# Substitutions in a nanobody against a DUF952 protein

The starting design is a 124-residue nanobody (VHH) modelled against a mostly loop-lined face of a DUF952 domain-containing protein from Alphaproteobacteria. All structures and binding outcomes here are computational predictions, not measured results.

Starting design: QVQLQESGGGLVQAGESLRLSCAASGGTFSILAMGWFRQAPGKEREFVASINLKRGKTYAMDFVKGRFTISRDNSKNTLYLQMNSLKPEDTAVYYCAAIDRLLLPYWSGAYAYWGQGTQVTVSS

Target: MMQGPVIHKILPQDVHDQMSNRGEFVGWRDDLDDGFIHCSTTPQLAGTLAKHFEGFDRLVLLSFDAAILPGVTWETSRNNMQFPHIYGPLDLTKAFSTQLLIRGDDGQFAMPEDLA

Structure prediction before any mutation:
Amino acid sequence: MMQGPVIHKILPQDVHDQMSNRGEFVGWRDDLDDGFIHCSTTPQLAGTLAKHFEGFDRLVLLSFDAAILPGVTWETSRNNMQFPHIYGPLDLTKAFSTQLLIRGDDGQFAMPEDLA
Amino acid sequence: QVQLQESGGGLVQAGESLRLSCAASGGTFSILAMGWFRQAPGKEREFVASINLKRGKTYAMDFVKGRFTISRDNSKNTLYLQMNSLKPEDTAVYYCAAIDRLLLPYWSGAYAYWGQGTQVTVSS
């Protein structure tokens, strides 16, 4: 039973595969410079994909119940929207769903509907 | 190559304060962030607080927020944890840890260097 909002982390498949069994994951790319793991809510996924993943055709979408994760903090970012940020380690095995996102012929990723 | 050494632990009474130190030595230039973790007997190690060295941003978990403050003396490569209003449930071994960009593939990170820990015991 979900207790809080759903939040997502998007990773290249090779990053996910290397880090998926580590309870110590603290981020990838910009996460490291910023000092927290950038996550998105379901409505924010399209914007995140467009802004940060232009050069990728295949990605892994990990979905989490924010209420069971330590260190989730909601902070204002682009467009005055609150985004979920995770301070400290994230155990990737706590994802309740792991999905492959594939860029379609229209140049866009199919958006998941069932993880709100 | 990075070595971390904690100090400053001890026995104190509830409501008192302690300041932990973590001295970093060796090849410290590539460290991105440092943090404090703790492990109470019979429990898993848990994250307490961190500081990002590039931006200077600090974070403390809610269970210590307002009571613990993480800071760093850049001139001495020393990380501090100021622990105020201590409670018996803060009793644990406290570990200093660091994220090193050079040790991890694919621009991903994990805490890779760990100290040996310092015991903090808070009596009621």

CDR1 and CDR2 meet the target's L32, D33 and D34, with CDR2 also reaching T73, E75 and Y87. The framework rests against target P70, G71, G88 and P89, while CDR3 lies along target D14 to M19 and V26 to R29.

Numbering runs sequentially along each chain, and residues are the binder's unless assigned to the target. The parent is the best design so far.

## K57I/Y59V/R101Y

Q: K57 and R101 form salt bridges with target E75 and D33, while Y59 hydrogen-bonds to target T73. Does K57I/Y59V/R101Y improve, impair or maintain binding?

A: It likely impairs it severely, and the model finds no reliable pose. Removing so many polar contacts together may leave the binder unanchored.

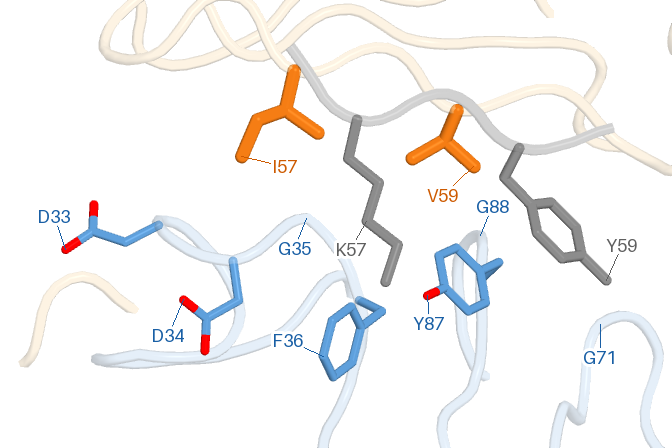
Y59V and K57I near target D34, G71 and Y87, with old side chains gray, new ones orange and target residues blue. Each close-up shows one of several predicted models, with close polar atoms joined by dashes; a bond that most other predictions lack is treated as absent in the text.

## R55K/Y106F

Q: R55 pairs with target D34 and bonds to D33's backbone; Y106 lies against target D14, V15 and Q18. Does binding drop with R55K/Y106F?

A: No, predicted binding climbs, and this becomes the parent. K55 keeps the salt bridge, while F106 retains target Q18 and a backbone hydrogen bond to target W28. These leaner contacts do not explain the gain.

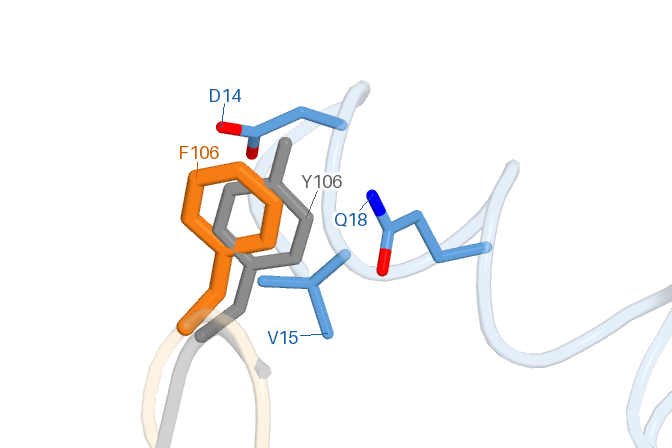
Y106F beside target D14, V15 and Q18.

## K55R/I99G/F106R

Q: K55, I99 and F106 contact target D34, V26 and Q18 respectively. Is K55R/I99G/F106R affinity-enhancing, affinity-reducing or affinity-neutral?

A: Strongly affinity-reducing in the prediction, with no dependable pose. The starting design accommodates R55, so suspicion falls on the hydrophobic side chains lost from CDR3.

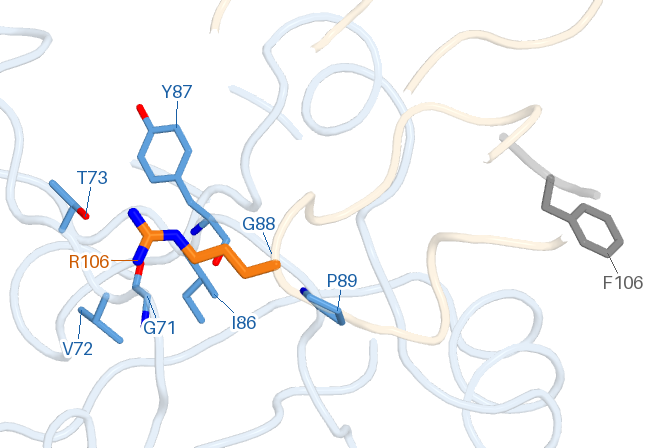
F106R laid onto the parent's pose, with target T73, Y87 and P89.

## K57N/S108L/A110M

Q: K57 hydrogen-bonds to target Y87, S108 sits against target M19 and W28, and A110 grazes target M19, E24 and V26. Would K57N/S108L/A110M hurt the binder's grip?

A: Yes, it is expected to weaken binding. N57 switches to target D34's backbone, L108 meets target V15, Q18 and M19, and M110 reaches target R22. The added packing may not repay losing lysine's reach and charge.

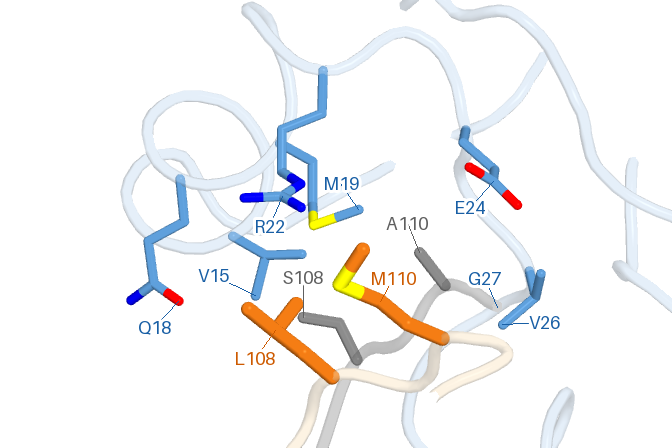
S108L and A110M among target V15, Q18, M19 and R22.

## L103M/S108K

Q: L103 brushes target R22, and S108 nestles against target M19 and W28. Does L103M/S108K make a better binder?

A: No, a worse one by prediction. M103 has no lasting contact and K108 only skims target R22. Despite new packing elsewhere, CDR3 loses backbone hydrogen bonds to target V26, W28 and R29, suggesting that the long, charged lysine unseats the loop.

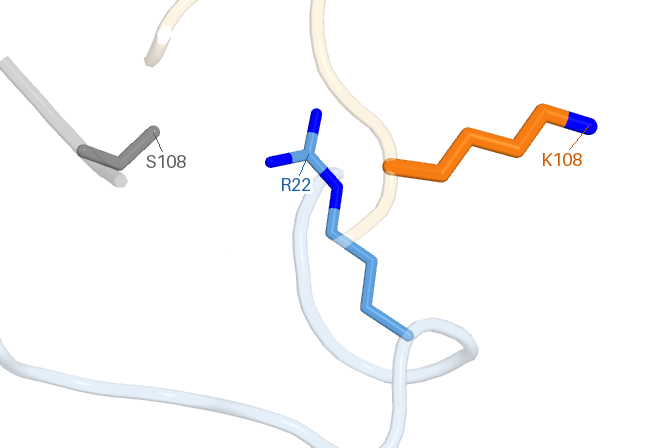
S108K near target R22, with the old binder laid onto the new pose.

## F106P/A110G

Q: F106 contacts target Q18 and W28, while A110 lightly touches target M19, E24 and V26. Does F106P/A110G improve, impair or maintain binding?

A: It likely maintains it, according to the model, and the parent stays. G110 remains peripheral, P106 loses steady contact, and backbone bonds to target G27 and R29 disappear. The contacts do not explain this tolerance, but an aromatic ring at 106 appears dispensable here.

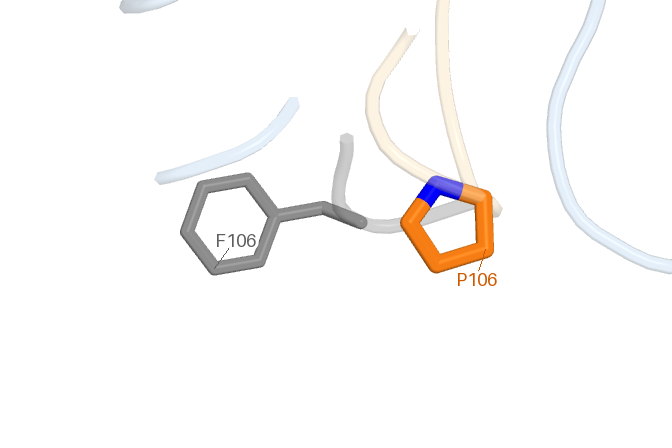
F106P, with the old binder laid onto the new pose and no target residue close enough to draw.

## Y59N/I99T

Q: Y59 hydrogen-bonds to target T73 and leans on Y87; I99 covers target V26. Does binding drop with Y59N/I99T?

A: Yes, predicted binding drops sharply, leaving no trustworthy pose. Both replacements are smaller and more polar, probably a poor match for these aromatic and aliphatic partners.

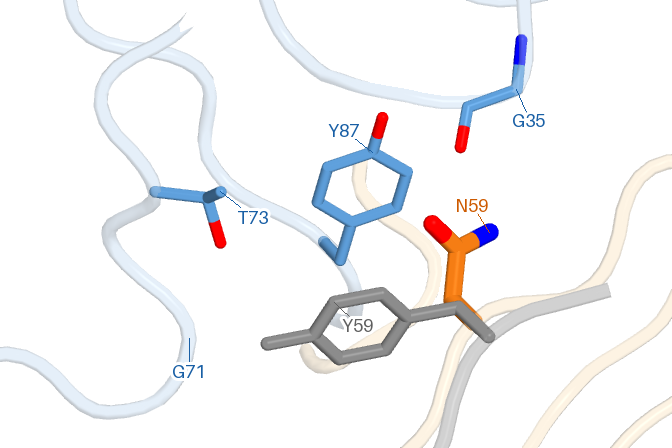
Y59N laid onto the parent's pose, near target T73 and Y87.

## F106Y/G109I

Q: F106 rests on target Q18, and G109 bonds backbone to backbone with target V26 and G27. Is F106Y/G109I affinity-enhancing, affinity-reducing or affinity-neutral?

A: Affinity-reducing, the model predicts. Y106 keeps target Q18 and R45 gains a salt bridge to target E24, but the backbone bonds at 106, 107 and 109 vanish. Branched isoleucine may be too bulky for such a close approach.

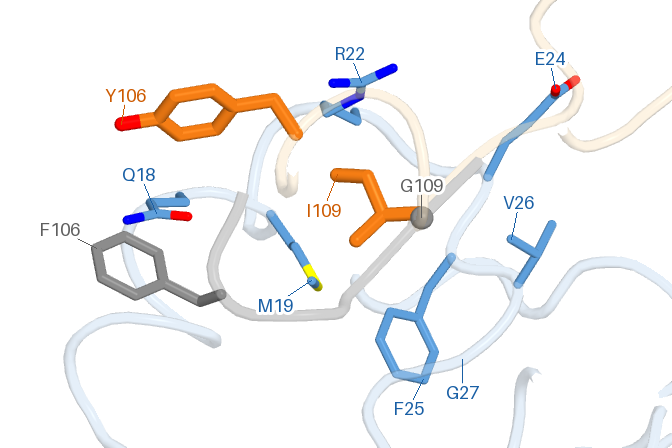
G109I and F106Y beside target Q18, V26 and G27.

## L32N/K55R/F106Y

Q: The binder's L32 meets the target's own L32, while K55 and F106 contact target D34 and Q18. Would L32N/K55R/F106Y hurt the grip?

A: Yes, predicted binding weakens greatly, with no credible pose. This is the starting design plus L32N alone, which implicates asparagine as a poor partner for the target's leucine.

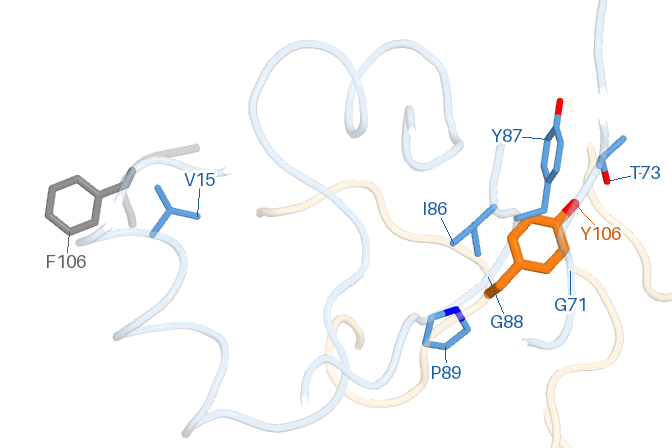
F106Y laid onto the parent's pose, with target V15, Y87 and P89.

## N52Y/A110S/Y111R

Q: N52 bonds to target L32's backbone, A110 skims target V26, and Y111 lies on target V26 and P89. Does N52Y/A110S/Y111R make a better binder?

A: No, a far worse one in the model, which cannot place it reliably. A ring may crowd position 52, and arginine may suit the nonpolar patch at 111 badly.

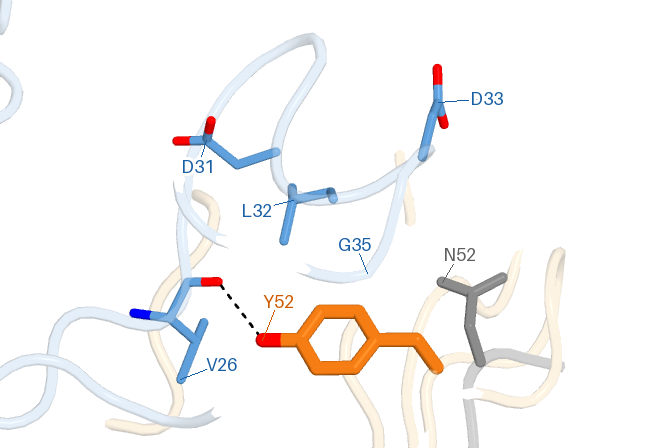
N52Y beside target L32, D33 and G35.

## A33L/P105S/F106Y

Q: A33 has no lasting target contact, P105 and F106 both touch target Q18, and F106 also bonds to target W28. Does A33L/P105S/F106Y improve, impair or maintain binding?

A: It likely improves it, by prediction, giving a new parent. L33 reaches target G35, and N52 trades target L32's backbone for D34's. S105 and Y106 contribute little contact, and K54 loses its salt bridge to target D33. Leucine may fill space beside the glycine, though its effect is not isolated.

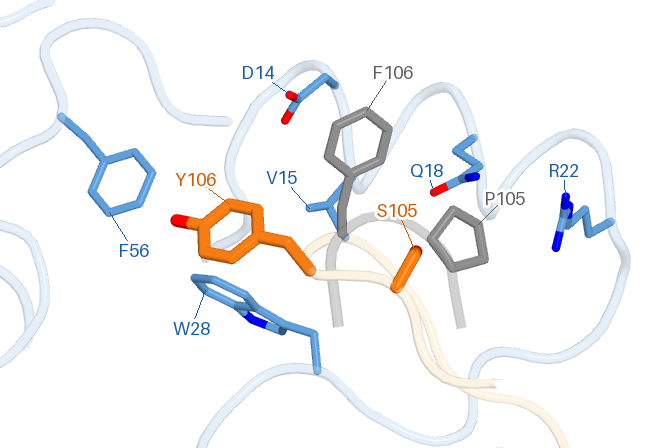
F106Y and P105S near target V15, Q18 and W28.

## N52K/K55N/L104Y

Q: N52 bonds to the backbone of target D33 and D34, K55 pairs with target D34, and L104 touches target L32. Does binding drop with N52K/K55N/L104Y?

A: Yes, it is predicted to drop. K52 keeps the bond to target D33 and lies against D34, but N55 and Y104 disengage. Moving the charge apparently fails to replace the salt bridge, and the lost leucine contact may add to the cost.

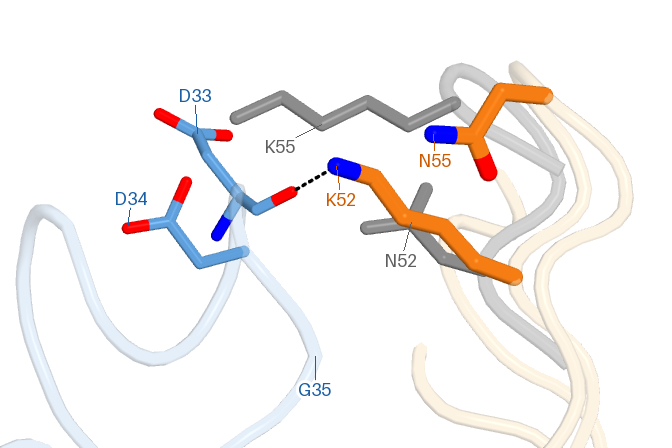
N52K and K55N beside target D33, D34 and G35.

## S50M/Y59I/G109I

Q: S50 grazes target Y87, Y59 engages target T73 and Y87, and G109 skirts target V26, G27 and L32. Is S50M/Y59I/G109I affinity-enhancing, affinity-reducing or affinity-neutral?

A: Heavily affinity-reducing by prediction, with no convincing pose. Isoleucine lacks Y59's ring and hydroxyl, and the extra bulk at 50 and 109 may also interfere.

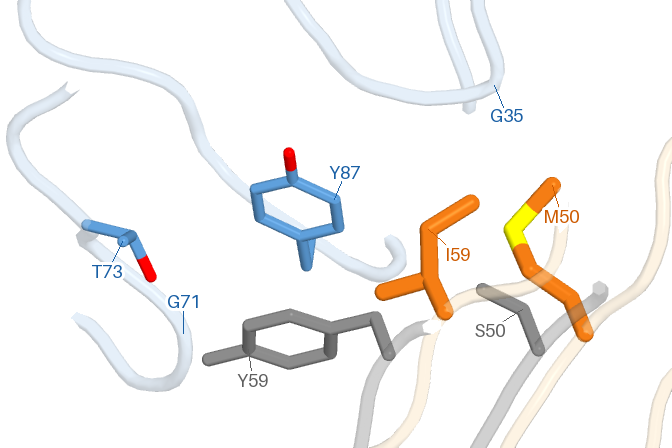
Y59I and S50M near target T73 and Y87.

## N52H/K55R

Q: N52 holds the backbone of target D33 and D34, and K55 holds D34's carboxylate. Would N52H/K55R hurt the grip?

A: Yes, modelled binding weakens greatly. Both new residues bond to target D33's backbone, and R55 keeps the salt bridge. However, L33, Y59 and R101 lose their respective contacts with target G35, T73 and D33, so the larger pair may displace other anchors.

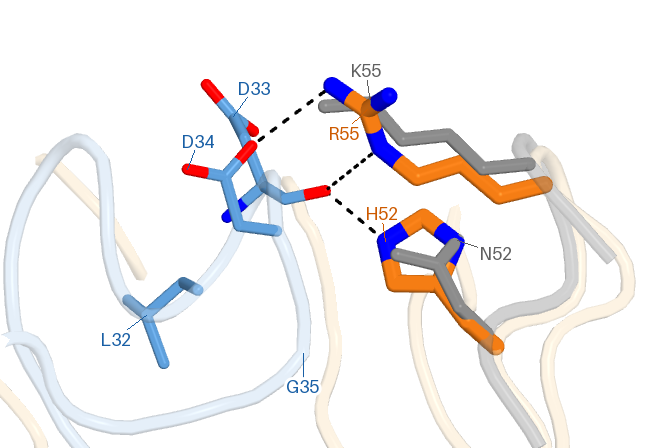
N52H and K55R beside target L32, D33, D34 and G35.

## K57Y/S108N

Q: K57 forms a salt bridge with target E75 and a hydrogen bond with Y87; S108 touches target M19. Does K57Y/S108N make a better binder?

A: No, it is predicted to be much worse. Y57 settles against target G35 and Y87, and N108 bonds to target Q18, but the pose shifts, drawing F37 and F47 toward target E24. Lysine's charge may help hold the original orientation.

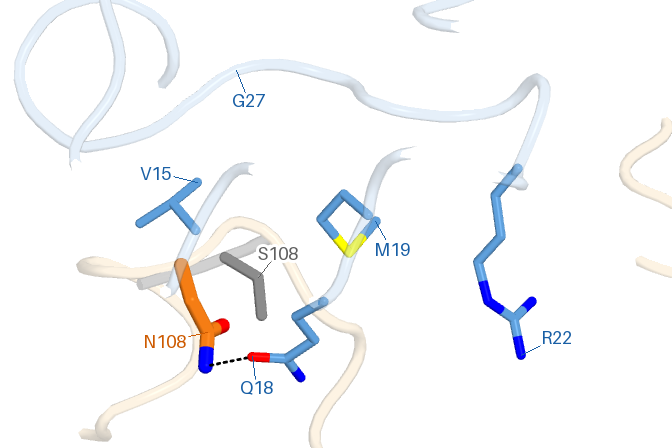
S108N near target Q18, M19 and R22.

## I31L/G109S

Q: I31 makes no steady target contact, and G109 just brushes target V26, G27 and L32. Does I31L/G109S improve, impair or maintain binding?

A: It likely improves it, the model suggests, and this becomes the parent. S109 hydrogen-bonds to target G27's backbone and touches target L32. Y106 engages target V15 and W28, although S108 leaves target M19. With L31 still out of contact, the small, polar serine is the likelier contributor, though it is not tested alone.

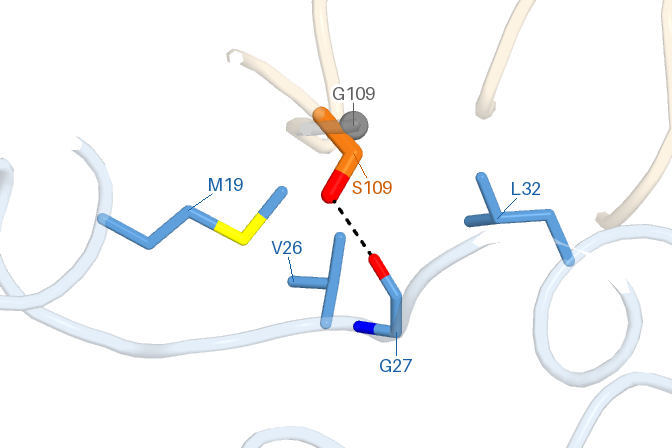
G109S among target M19, V26, G27 and L32.

## Y59L/A110W

Q: Y59 contacts target T73 and Y87, while A110 only grazes target V26. Does binding drop with Y59L/A110W?

A: Yes, predicted binding falls steeply. In a different pose, L59 meets target D34 and F36, and W110 spreads across target V26, L32, I37, P89 and their neighbours. This broad packing apparently cannot compensate for abandoning the original arrangement.

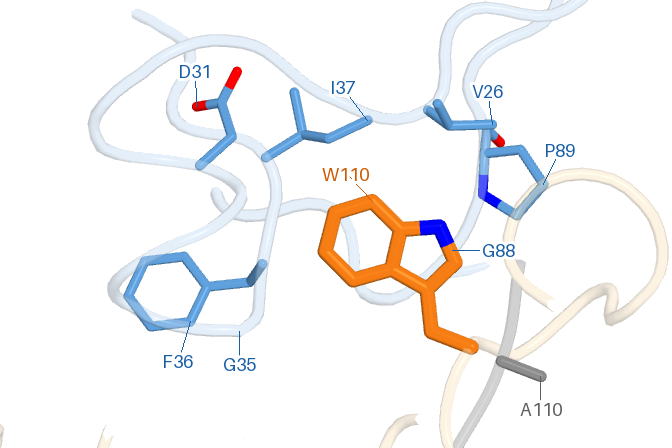
A110W among target V26, F36, I37 and P89, with the old binder laid onto the new pose.

## L32G/Y106F

Q: The binder's L32 touches target L32, while Y106 lies on target V15 and W28, bonding to the latter. Is L32G/Y106F affinity-enhancing, affinity-reducing or affinity-neutral?

A: Affinity-reducing in the model. G32 loses contact, F106 retains only glancing ones, and S109 leaves target L32. Since an earlier parent carries F106, uncovering the target's leucine seems the likelier cause.

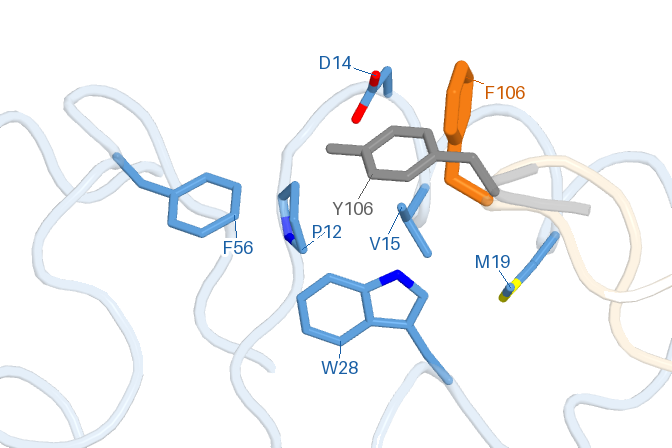
Y106F near target V15, M19 and W28.

## Y59R/R101G

Q: Y59 bonds to target T73 and rests on Y87, and R101 pairs with target D33. Would Y59R/R101G hurt the grip?

A: Yes, binding is expected to weaken greatly, and no reliable pose appears. Arginine at 59 apparently cannot make up for the missing tyrosine and salt bridge together.

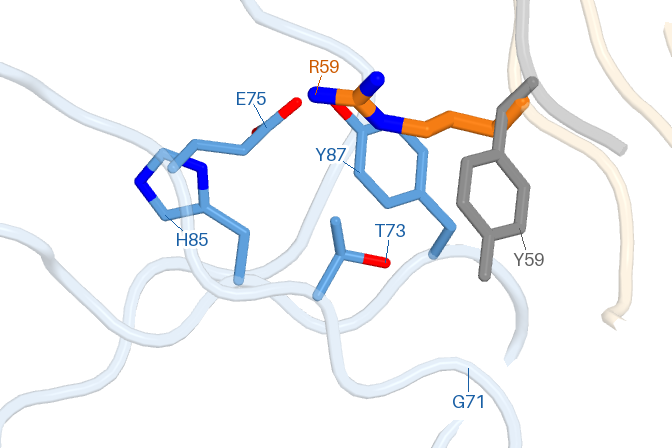
Y59R laid onto the parent's pose, near target T73, E75 and Y87.

## The best design

The best design carries I31L/A33L/R55K/P105S/G109S. It is predicted to bind far better than the start, with a confidently modelled interface.

Final design: QVQLQESGGGLVQAGESLRLSCAASGGTFSLLLMGWFRQAPGKEREFVASINLKKGKTYAMDFVKGRFTISRDNSKNTLYLQMNSLKPEDTAVYYCAAIDRLLLSYWSSAYAYWGQGTQVTVSS

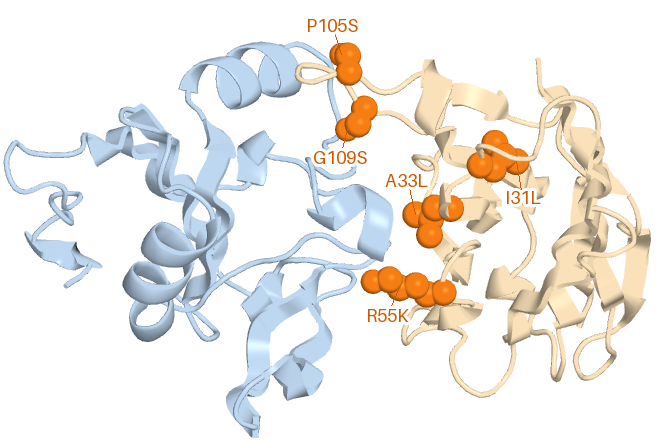
The whole final complex, with the target pale blue, the binder pale orange and side chains that differ from the start as orange spheres.

## What this target wants

The predictions favor positive charges facing the target's acids: K55 for D34, K57 for E75 and R101 for D33. They also favor compact N52 against the backbone of target D33 and D34, and Y59 bridging target T73 and Y87. Every design replacing Y59 fares far worse, although each carries other substitutions.

Hydrophobic side chains supply much of the rest: L32 and L104 on target L32, L33 on target G35, and I99 and Y111 on target V26. Framework F37, F47 and M61 cover the area around target P70 and P89. In CDR3, small S109 bonds to target G27, while Y106 and W107 lie by target V15, though position 106 allows some variety.

The predictions disfavor removing those charges, making 32 or 99 small or polar, and adding bulk at 52 or 108 to 110. Because substitutions come in groups, most of these preferences remain inferences. In these models, new contacts seldom pay when they displace the existing anchors.